The target was an XRE family transcriptional regulator from an unclassified Bdellovibrio: MSSEITTYSDYRDFLQFKYKAAKEKKASFSLQHCANHLKVSKTFVKLVFDKKRNFTFPTLPLVWTLFKLTPTEQMQLTFLFCYTNAENEILRSHFRAVLSELETGKITPPLYATETEVND

The starting binder was an antibody Fv, numbered here sequentially along each chain: VH: QVQLQQPGAELVKPGTSMKLSCKASGYIFTAFFMHWVKQRPGQGLEWIGMIFPNSGYTKYNENFKSKATLTVDKSSSTAYMQFSSLTSEDSAVYYCVRDGDYGYSRREPLGYWGQGTTLTVSS VL: DIVLTQSPASLAVSLGQRATISCRASESLLLGDHNFLHWYQQKPGQPPKLLIFRASNLESGIPVRFSGSGSRTDFTLTINPVEADDVATYYCHQSLGSPQTFGSGTKLEIK

Here is the predicted structure of the unmutated complex.
Amino acid sequence: MSSEITTYSDYRDFLQFKYKAAKEKKASFSLQHCANHLKVSKTFVKLVFDKKRNFTFPTLPLVWTLFKLTPTEQMQLTFLFCYTNAENEILRSHFRAVLSELETGKITPPLYATETEVND
Amino acid sequence: QVQLQQPGAELVKPGTSMKLSCKASGYIFTAFFMHWVKQRPGQGLEWIGMIFPNSGYTKYNENFKSKATLTVDKSSSTAYMQFSSLTSEDSAVYYCVRDGDYGYSRREPLGYWGQGTTLTVSS
Amino acid sequence: DIVLTQSPASLAVSLGQRATISCRASESLLLGDHNFLHWYQQKPGQPPKLLIFRASNLESGIPVRFSGSGSRTDFTLTINPVEADDVATYYCHQSLGSPQTFGSGTKLEIK
């Protein structure tokens, strides 16, 4: 159960990796494509990838579908977002523990009803 | 101010079992992996295994799986390595090591080392 | 097991000169954008001390004369310039595979 996401301490570095991989597979996968999907400006996407801005919490589900993340990756990204933005050591440690438990398989991501919630 | 306190030396007889301790302070004990590393004189460093104190998750080097058991006591922020049936081959310095904080995976560098316990197994 | 082959086993370097230590892994240590190869310094009677993590990142408090480079299977620790305080044994370590493993060490001495 290998995942590149576990090698990052900042969710924006992981998103840059995913963007590069997607663009290598399909040249039309562009910053404008990401912006359209995420419902933000192209400039804002660039600023987030450059670690000068953050997406907001409600944007995360659109990020999941943009990169077709698995349920485990969805949970990992969400808590990595929290870990990246944690403002004190207590919060950071809580998020770190959750991320480590996800990596070791001690926490199972929630399963949604696939016939009613997924429209990819 | 991460500190890992280990006893400096232990002298024991072959065939006994014992438990080495590692008292942690200066950080949230349950949020970081604790590793154990063996060093014999002139033999370099051997990774024994690791434990995640929050859940008790362990991973062992297969060479040590029948020799050592890793545990924690969360209430005292103490990690333990218990040996089964010691032999002279177990004489070494044993380090407890907390992982680094450059990410959250089990693949972090070995960031903070205790001073080591010198274990001598002698008749 | 991922084998780390360190060379040389020992070296002697004049003060102010460059020391170069090699570590070669039997498998690639790259996952994502990171190489999980780390370097440690150990002085007699002391535990190892982290110098470089993920091939090229300098640990806080470590002098800039230490640097790391390399990717995948071939890695180098460079000390430039060498100072008297650098007399120690240096180990590479990989944290990608299980079990985690170390190189056999390189003893640095001053000529």

The site joined two mostly helical parts of the target. The heavy chain covered the stretch from target Ile90 to Lys106, with salt bridges from heavy Asp99 and Asp101 to target Arg96 and from heavy Arg107 to target Glu103. Heavy CDR-H3 and light CDR-L1 met target Thr6 to Ser9. All structures and binding effects described here came from building and scoring computer models, not from measurement.

## Trial 1: Two hydroxyls in CDR-H1

Heavy Phe32Tyr + Phe33Tyr was predicted to be tolerated, scoring level with the parent sequence, and was not adopted. Heavy Tyr32 lay against target Arg96 as phenylalanine had, while position 33 still only grazed the target. Neither hydroxyl gained a hydrogen bond across the interface, and the backbone of heavy Ser55 lost one to target Glu101.

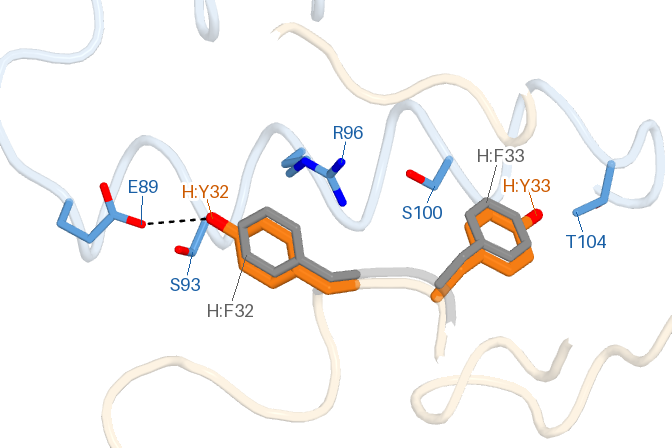
Heavy Phe32Tyr + Phe33Tyr, with old side chains in gray, new ones in orange and target residues, including Arg96, Ser100 and Thr104, in blue. These views use one predicted model apiece and draw its polar contacts as dashes; the text counts only contacts that most of the models share.

## Trial 2: A larger residue in CDR-H3

Heavy Ser105Tyr scored below the parent sequence and was dropped. The serine had rested against target Thr6, and the variant could not be placed reliably. A bulky ring may not fit this close approach.

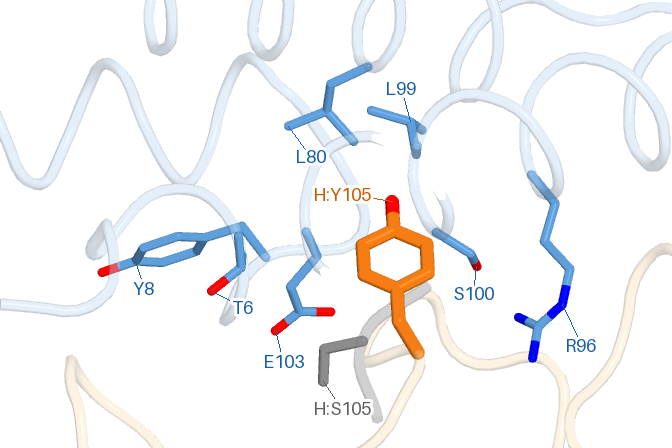
Heavy Ser105Tyr near target Thr6, Leu99 and Glu103.

## Trial 3: Serines in two heavy loops

Heavy Phe52Ser + Gly103Ser was expected to reduce affinity and was discarded. In CDR-H2, Phe52 had covered target Ala97, Ser100 and Glu101, while the CDR-H3 backbone at Gly103 had hydrogen-bonded to target Arg96. No dependable structure emerged. Losing either nonpolar surface or glycine's backbone freedom could have been responsible.

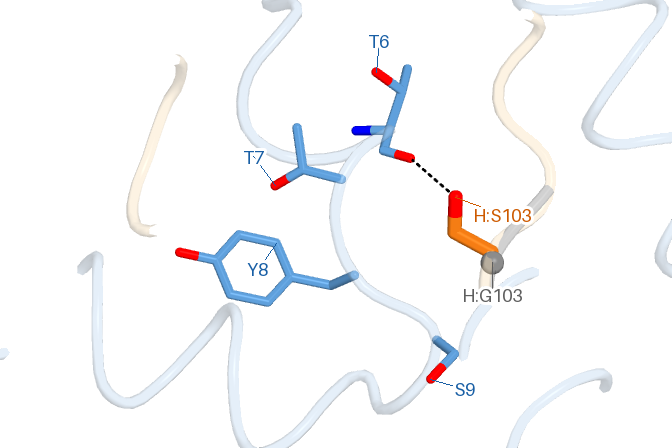
Heavy Gly103Ser beside target Thr6, Thr7, Tyr8 and Ser9.

## Trial 4: Aromatic swaps and a charge reversal

With heavy Phe32Trp + Phe52Tyr + Arg107Glu, the modelled interface deteriorated, so the parent sequence stayed. The phenylalanines had contacted the target helix around Arg96 and Ser100, but the new contacts were uncertain. Both swaps preserved a ring, whereas heavy Glu107 replaced the salt-bridge partner of target Glu103 with a like charge. Repulsion was a plausible cause, though not isolated.

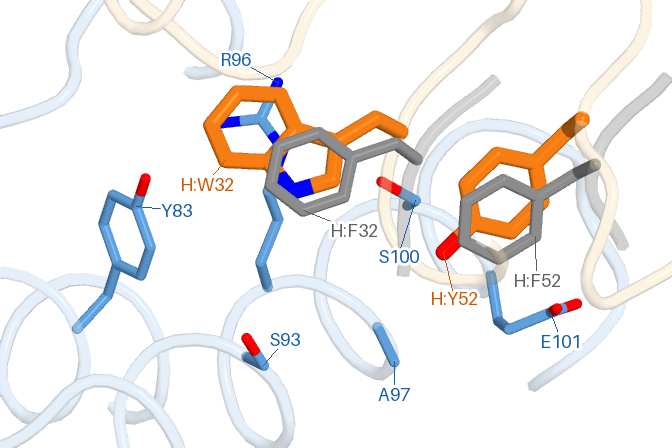
Heavy Phe32Trp + Phe52Tyr with target Arg96, Ala97, Ser100 and Glu101.

## Trial 5: A substitution in each chain

Heavy Gly103Ser + light Phe36Thr was predicted to be damaging and was set aside. Light Phe36, in CDR-L1, had leaned on target Thr7, and the variant's binding geometry was unresolved. This second setback involving heavy Gly103Ser suggested that the backbone bond to target Arg96 benefits from glycine, although the substitution was never tested alone.

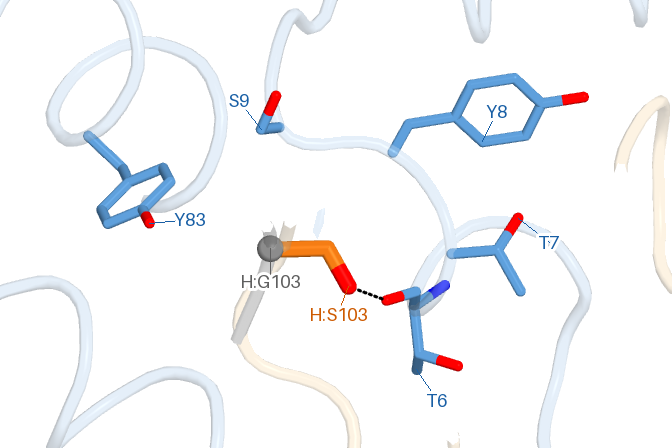
Heavy Gly103Ser with target Thr7, Tyr8, Ser9 and Tyr83.

## Trial 6: A serine and two tryptophans

Heavy Ile28Ser + Phe32Trp + Tyr102Trp left predicted affinity about unchanged and was not kept. In CDR-H1, Ser28 gave up isoleucine's contacts with target Ile90 and Ser93, while Trp32 stayed against target Arg96. Heavy position 102 traded a backbone hydrogen bond to target Ser9 for packing along Thr7 to Ser9. Elsewhere, heavy Arg107 gained a hydrogen bond to target Ser2, and heavy Gly100 lost its bond to target Arg96. Gains and losses may have cancelled.

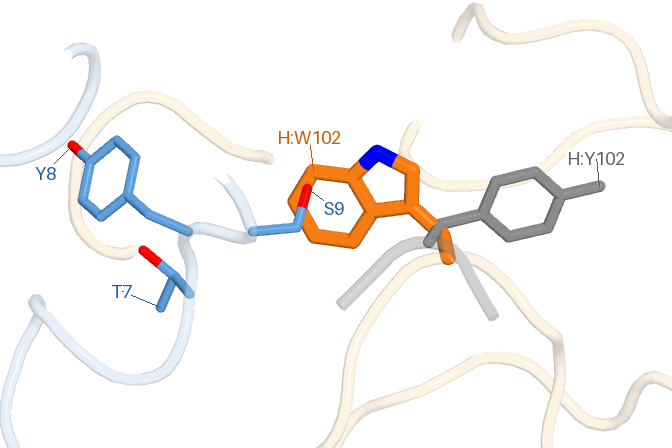
Heavy Tyr102Trp alongside target Thr7, Tyr8 and Ser9.

## Trial 7: A ring in CDR-L2

The light Arg54Phe variant was expected to be a weaker binder and went no further. The arginine had only brushed target Thr7, and the variant had no trustworthy placement, so the contacts did not explain the decline.

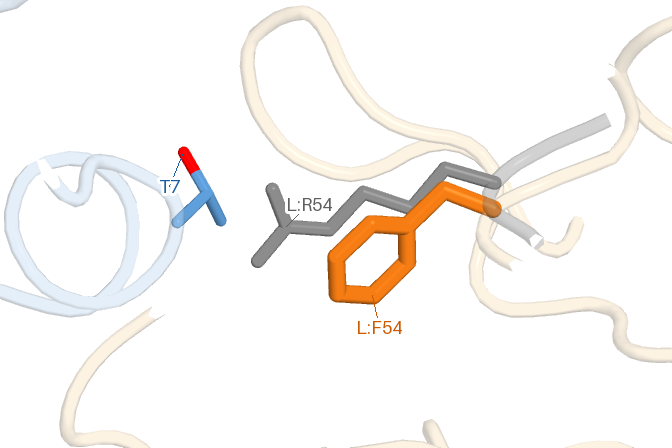
Light Arg54Phe near target Thr7.

## Trial 8: An acid in CDR-L1

Light Gly32Asp scored below the parent sequence, which was retained. The glycine had sat just within reach of target Glu4 and Phe17. Aspartate's contacts could not be established, but it may have repelled that glutamate or strained the loop.

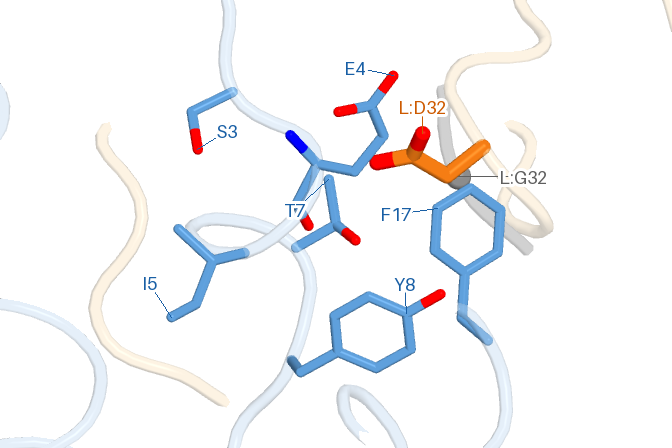
Light Gly32Asp, laid onto the pose of the parent sequence, near target Glu4, Tyr8 and Phe17.

## Trial 9: Changing heavy-chain charges

Heavy Phe32Asp + Arg107Asn was expected to reduce affinity and was rejected. It removed both the ring lying against target Arg96 and the positive charge paired with target Glu103. Aspartate can in principle pair with arginine, but the model was too uncertain to show such a bond. Either loss might have mattered.

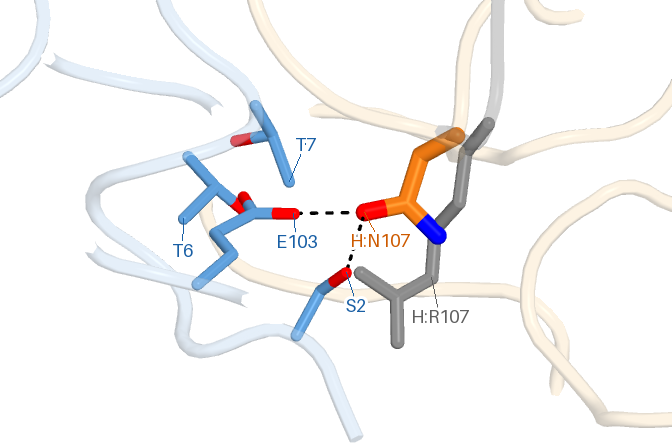
Heavy Arg107Asn with target Ser2, Thr6, Thr7 and Glu103.

## Trial 10: An acid in CDR-H3

Heavy Tyr102Glu scored above the parent sequence and was carried forward. Tyrosine had hydrogen-bonded to target Ser9 through its backbone, whereas glutamate only skimmed target Ser9 and Tyr83. The new contacts appeared elsewhere: heavy Phe33 met target Ser100, heavy Tyr104 hydrogen-bonded to the backbone of target Tyr8, and light Leu31 reached target Glu4. The benefit may therefore have been indirect, arising from how the surrounding loops settled.

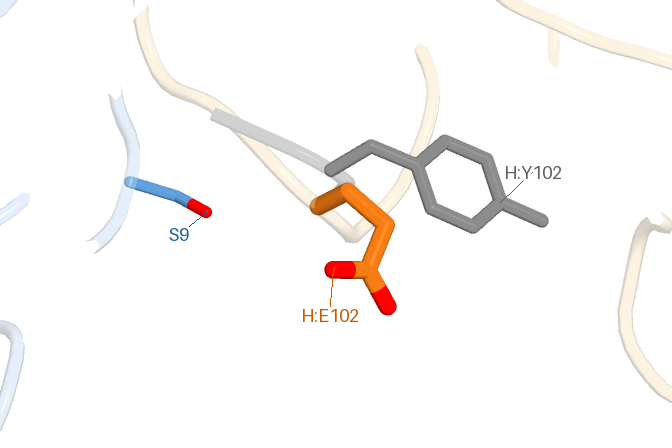
Heavy Tyr102Glu beside target Ser9.

## Trial 11: Polar residues in three loops

The modelled interface deteriorated sharply with heavy Ile28Arg + heavy Tyr104Asn + light Leu31Ser, and none was retained. Heavy Ile28 had touched target Ser93, and light Leu31 had touched target Glu4 and Thr7. Heavy Tyr104 had nestled among target Thr6, Leu80, Tyr83, Arg96 and Leu99, hydrogen-bonding to the backbone at target Ile5 and Tyr8. The variant gave no reliable complex. Because asparagine is too short and polar to fill the same space, losing this tyrosine seemed the likeliest cause, though the other substitutions could have contributed.

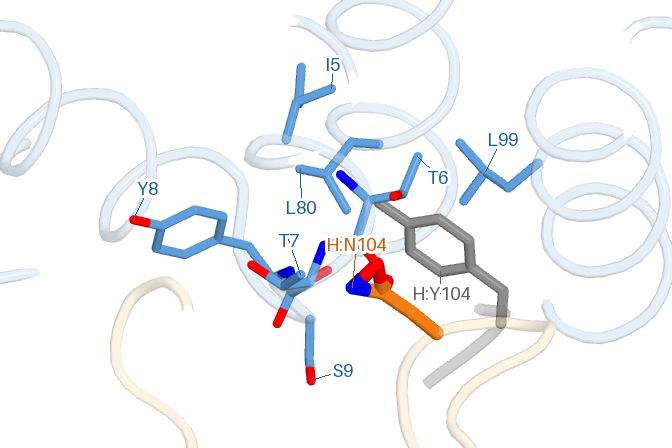
Heavy Tyr104Asn among target Ile5, Thr6, Tyr8, Leu80 and Leu99.

## Trial 12: Resizing three side chains

Heavy Phe33Trp + heavy Arg106Ser + light Phe36Leu was expected to enhance affinity greatly, and all three joined heavy Glu102 in the parent sequence. Heavy Trp33 kept the contact with target Thr104 but not Ser100. In CDR-H3, Ser106 preserved the backbone bond to target Glu103, replacing arginine's packing and salt bridge with a side-chain hydrogen bond. Light Leu36 largely withdrew from target Thr7, which gained a hydrogen bond from light His34.

Meanwhile, heavy Tyr104 lost its bond to target Tyr8 and its contact with target Leu80, and heavy Ser55 left target Lys106. A short serine costs less flexibility to hold in place than arginine, which may have helped, but the contacts did not clearly explain so large a gain or single out one substitution.

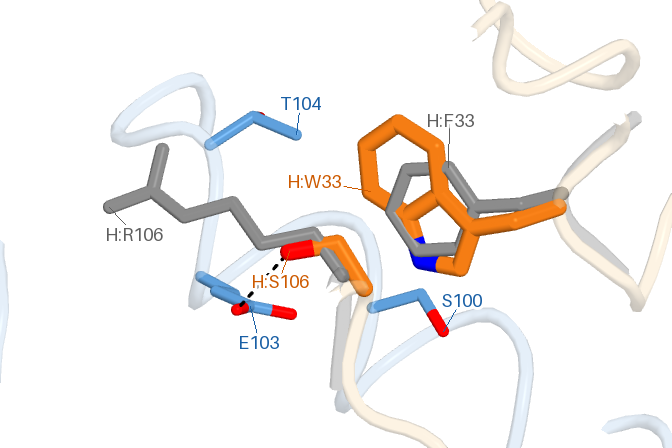
Heavy Phe33Trp + Arg106Ser with target Ser100, Glu103 and Thr104.

## Trial 13: An amide in CDR-H3

Heavy Gly100Asn was predicted to be tolerated without benefit, leaving the parent sequence unchanged. The backbone hydrogen bond to target Arg96 survived, and the new side chain added no target contact. Heavy Ser55 regained target Lys106, while heavy Asn54 lost its hydrogen bond to target Glu101, apparently an even exchange.

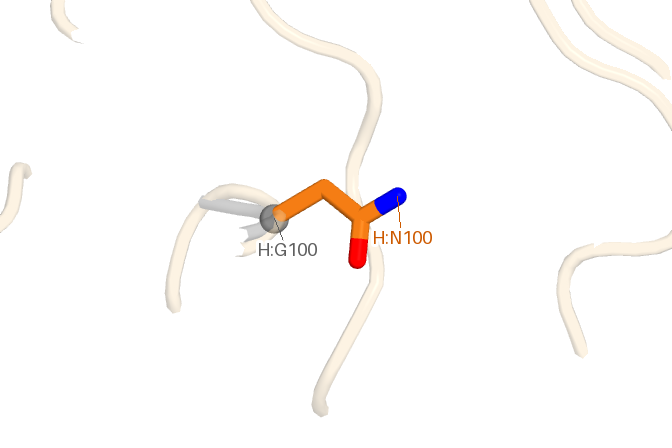
Heavy Gly100Asn, with no target residue close enough to be drawn.

## Trial 14: A leucine and a proline

Heavy Phe52Leu + Asp99Pro was predicted to be advantageous, and both substitutions were kept. Heavy Leu52 still lay against target Ser100 and Glu101, though no longer Ala97. Heavy Pro99 gave up the salt bridge to target Arg96 and made no consistent contact. Nearby hydrogen bonds shifted: heavy Trp33 gained one to target Glu103, the heavy Glu102 backbone gained one to target Tyr83, and the backbone bond to target Arg96 passed from heavy Gly100 to Asp101. Proline may have favorably shaped CDR-H3, but its effect was not separated from leucine's.

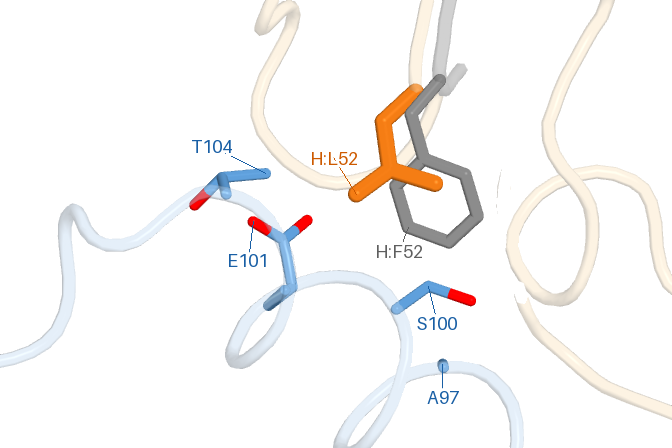
Heavy Phe52Leu near target Ala97, Ser100, Glu101 and Thr104.

## The resulting design

Trial 14 gave the best design overall, expected to be a much stronger binder than the start: VH: QVQLQQPGAELVKPGTSMKLSCKASGYIFTAFWMHWVKQRPGQGLEWIGMILPNSGYTKYNENFKSKATLTVDKSSSTAYMQFSSLTSEDSAVYYCVRPGDEGYSSREPLGYWGQGTTLTVSS VL: DIVLTQSPASLAVSLGQRATISCRASESLLLGDHNLLHWYQQKPGQPPKLLIFRASNLESGIPVRFSGSGSRTDFTLTINPVEADDVATYYCHQSLGSPQTFGSGTKLEIK

It carried heavy Phe33Trp + Phe52Leu + Asp99Pro + Tyr102Glu + Arg106Ser and light Phe36Leu, and its interface was modelled with confidence.

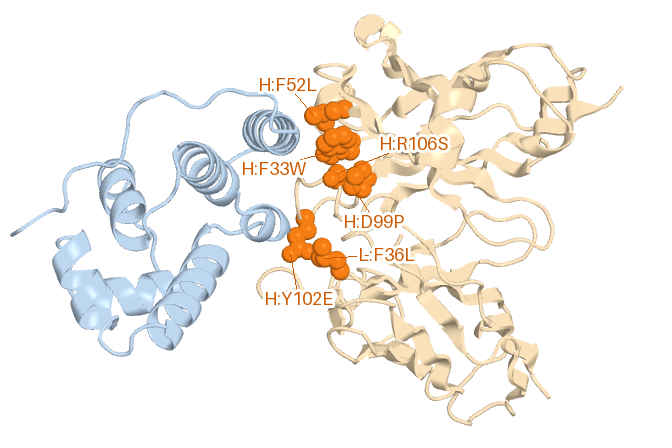
The whole final complex, with the target in pale blue, the binder in pale orange and side chains that differ from the start as orange spheres.

## What the predictions favored

The predictions favored a CDR-H3 spanning both parts of the site, with the large aromatic heavy Tyr104 against target Thr6, Arg96 and Leu99. Small residues flanked it: heavy Gly103 bonded through its backbone to target Tyr83 and Arg96, while heavy Ser105 and Ser106 hydrogen-bonded to target Glu103. Glutamate at heavy 102, which finally bonded to target Ser9 and Tyr83, was the only gain isolated by a single substitution. Tryptophan at heavy 33, leucine at heavy 52, proline at heavy 99, serine at heavy 106 and leucine at light 36 were favored in combinations.

Around this core, the preferred designs kept an aromatic ring at heavy 32 against target Arg96, polar heavy Asn54 and Ser55 facing target Glu101, and light Asp33 and His34 holding target Thr7 and Tyr8. The final model relied on packing and hydrogen bonds rather than the original salt bridges.

The predictions argued against tyrosine at heavy 105, aspartate at light 32 and phenylalanine at light 54. With less certainty, because these came in groups, they also discouraged replacing heavy Gly103, Tyr104 or Arg107, or putting small polar or acidic residues at heavy 32, heavy 52 or light 36.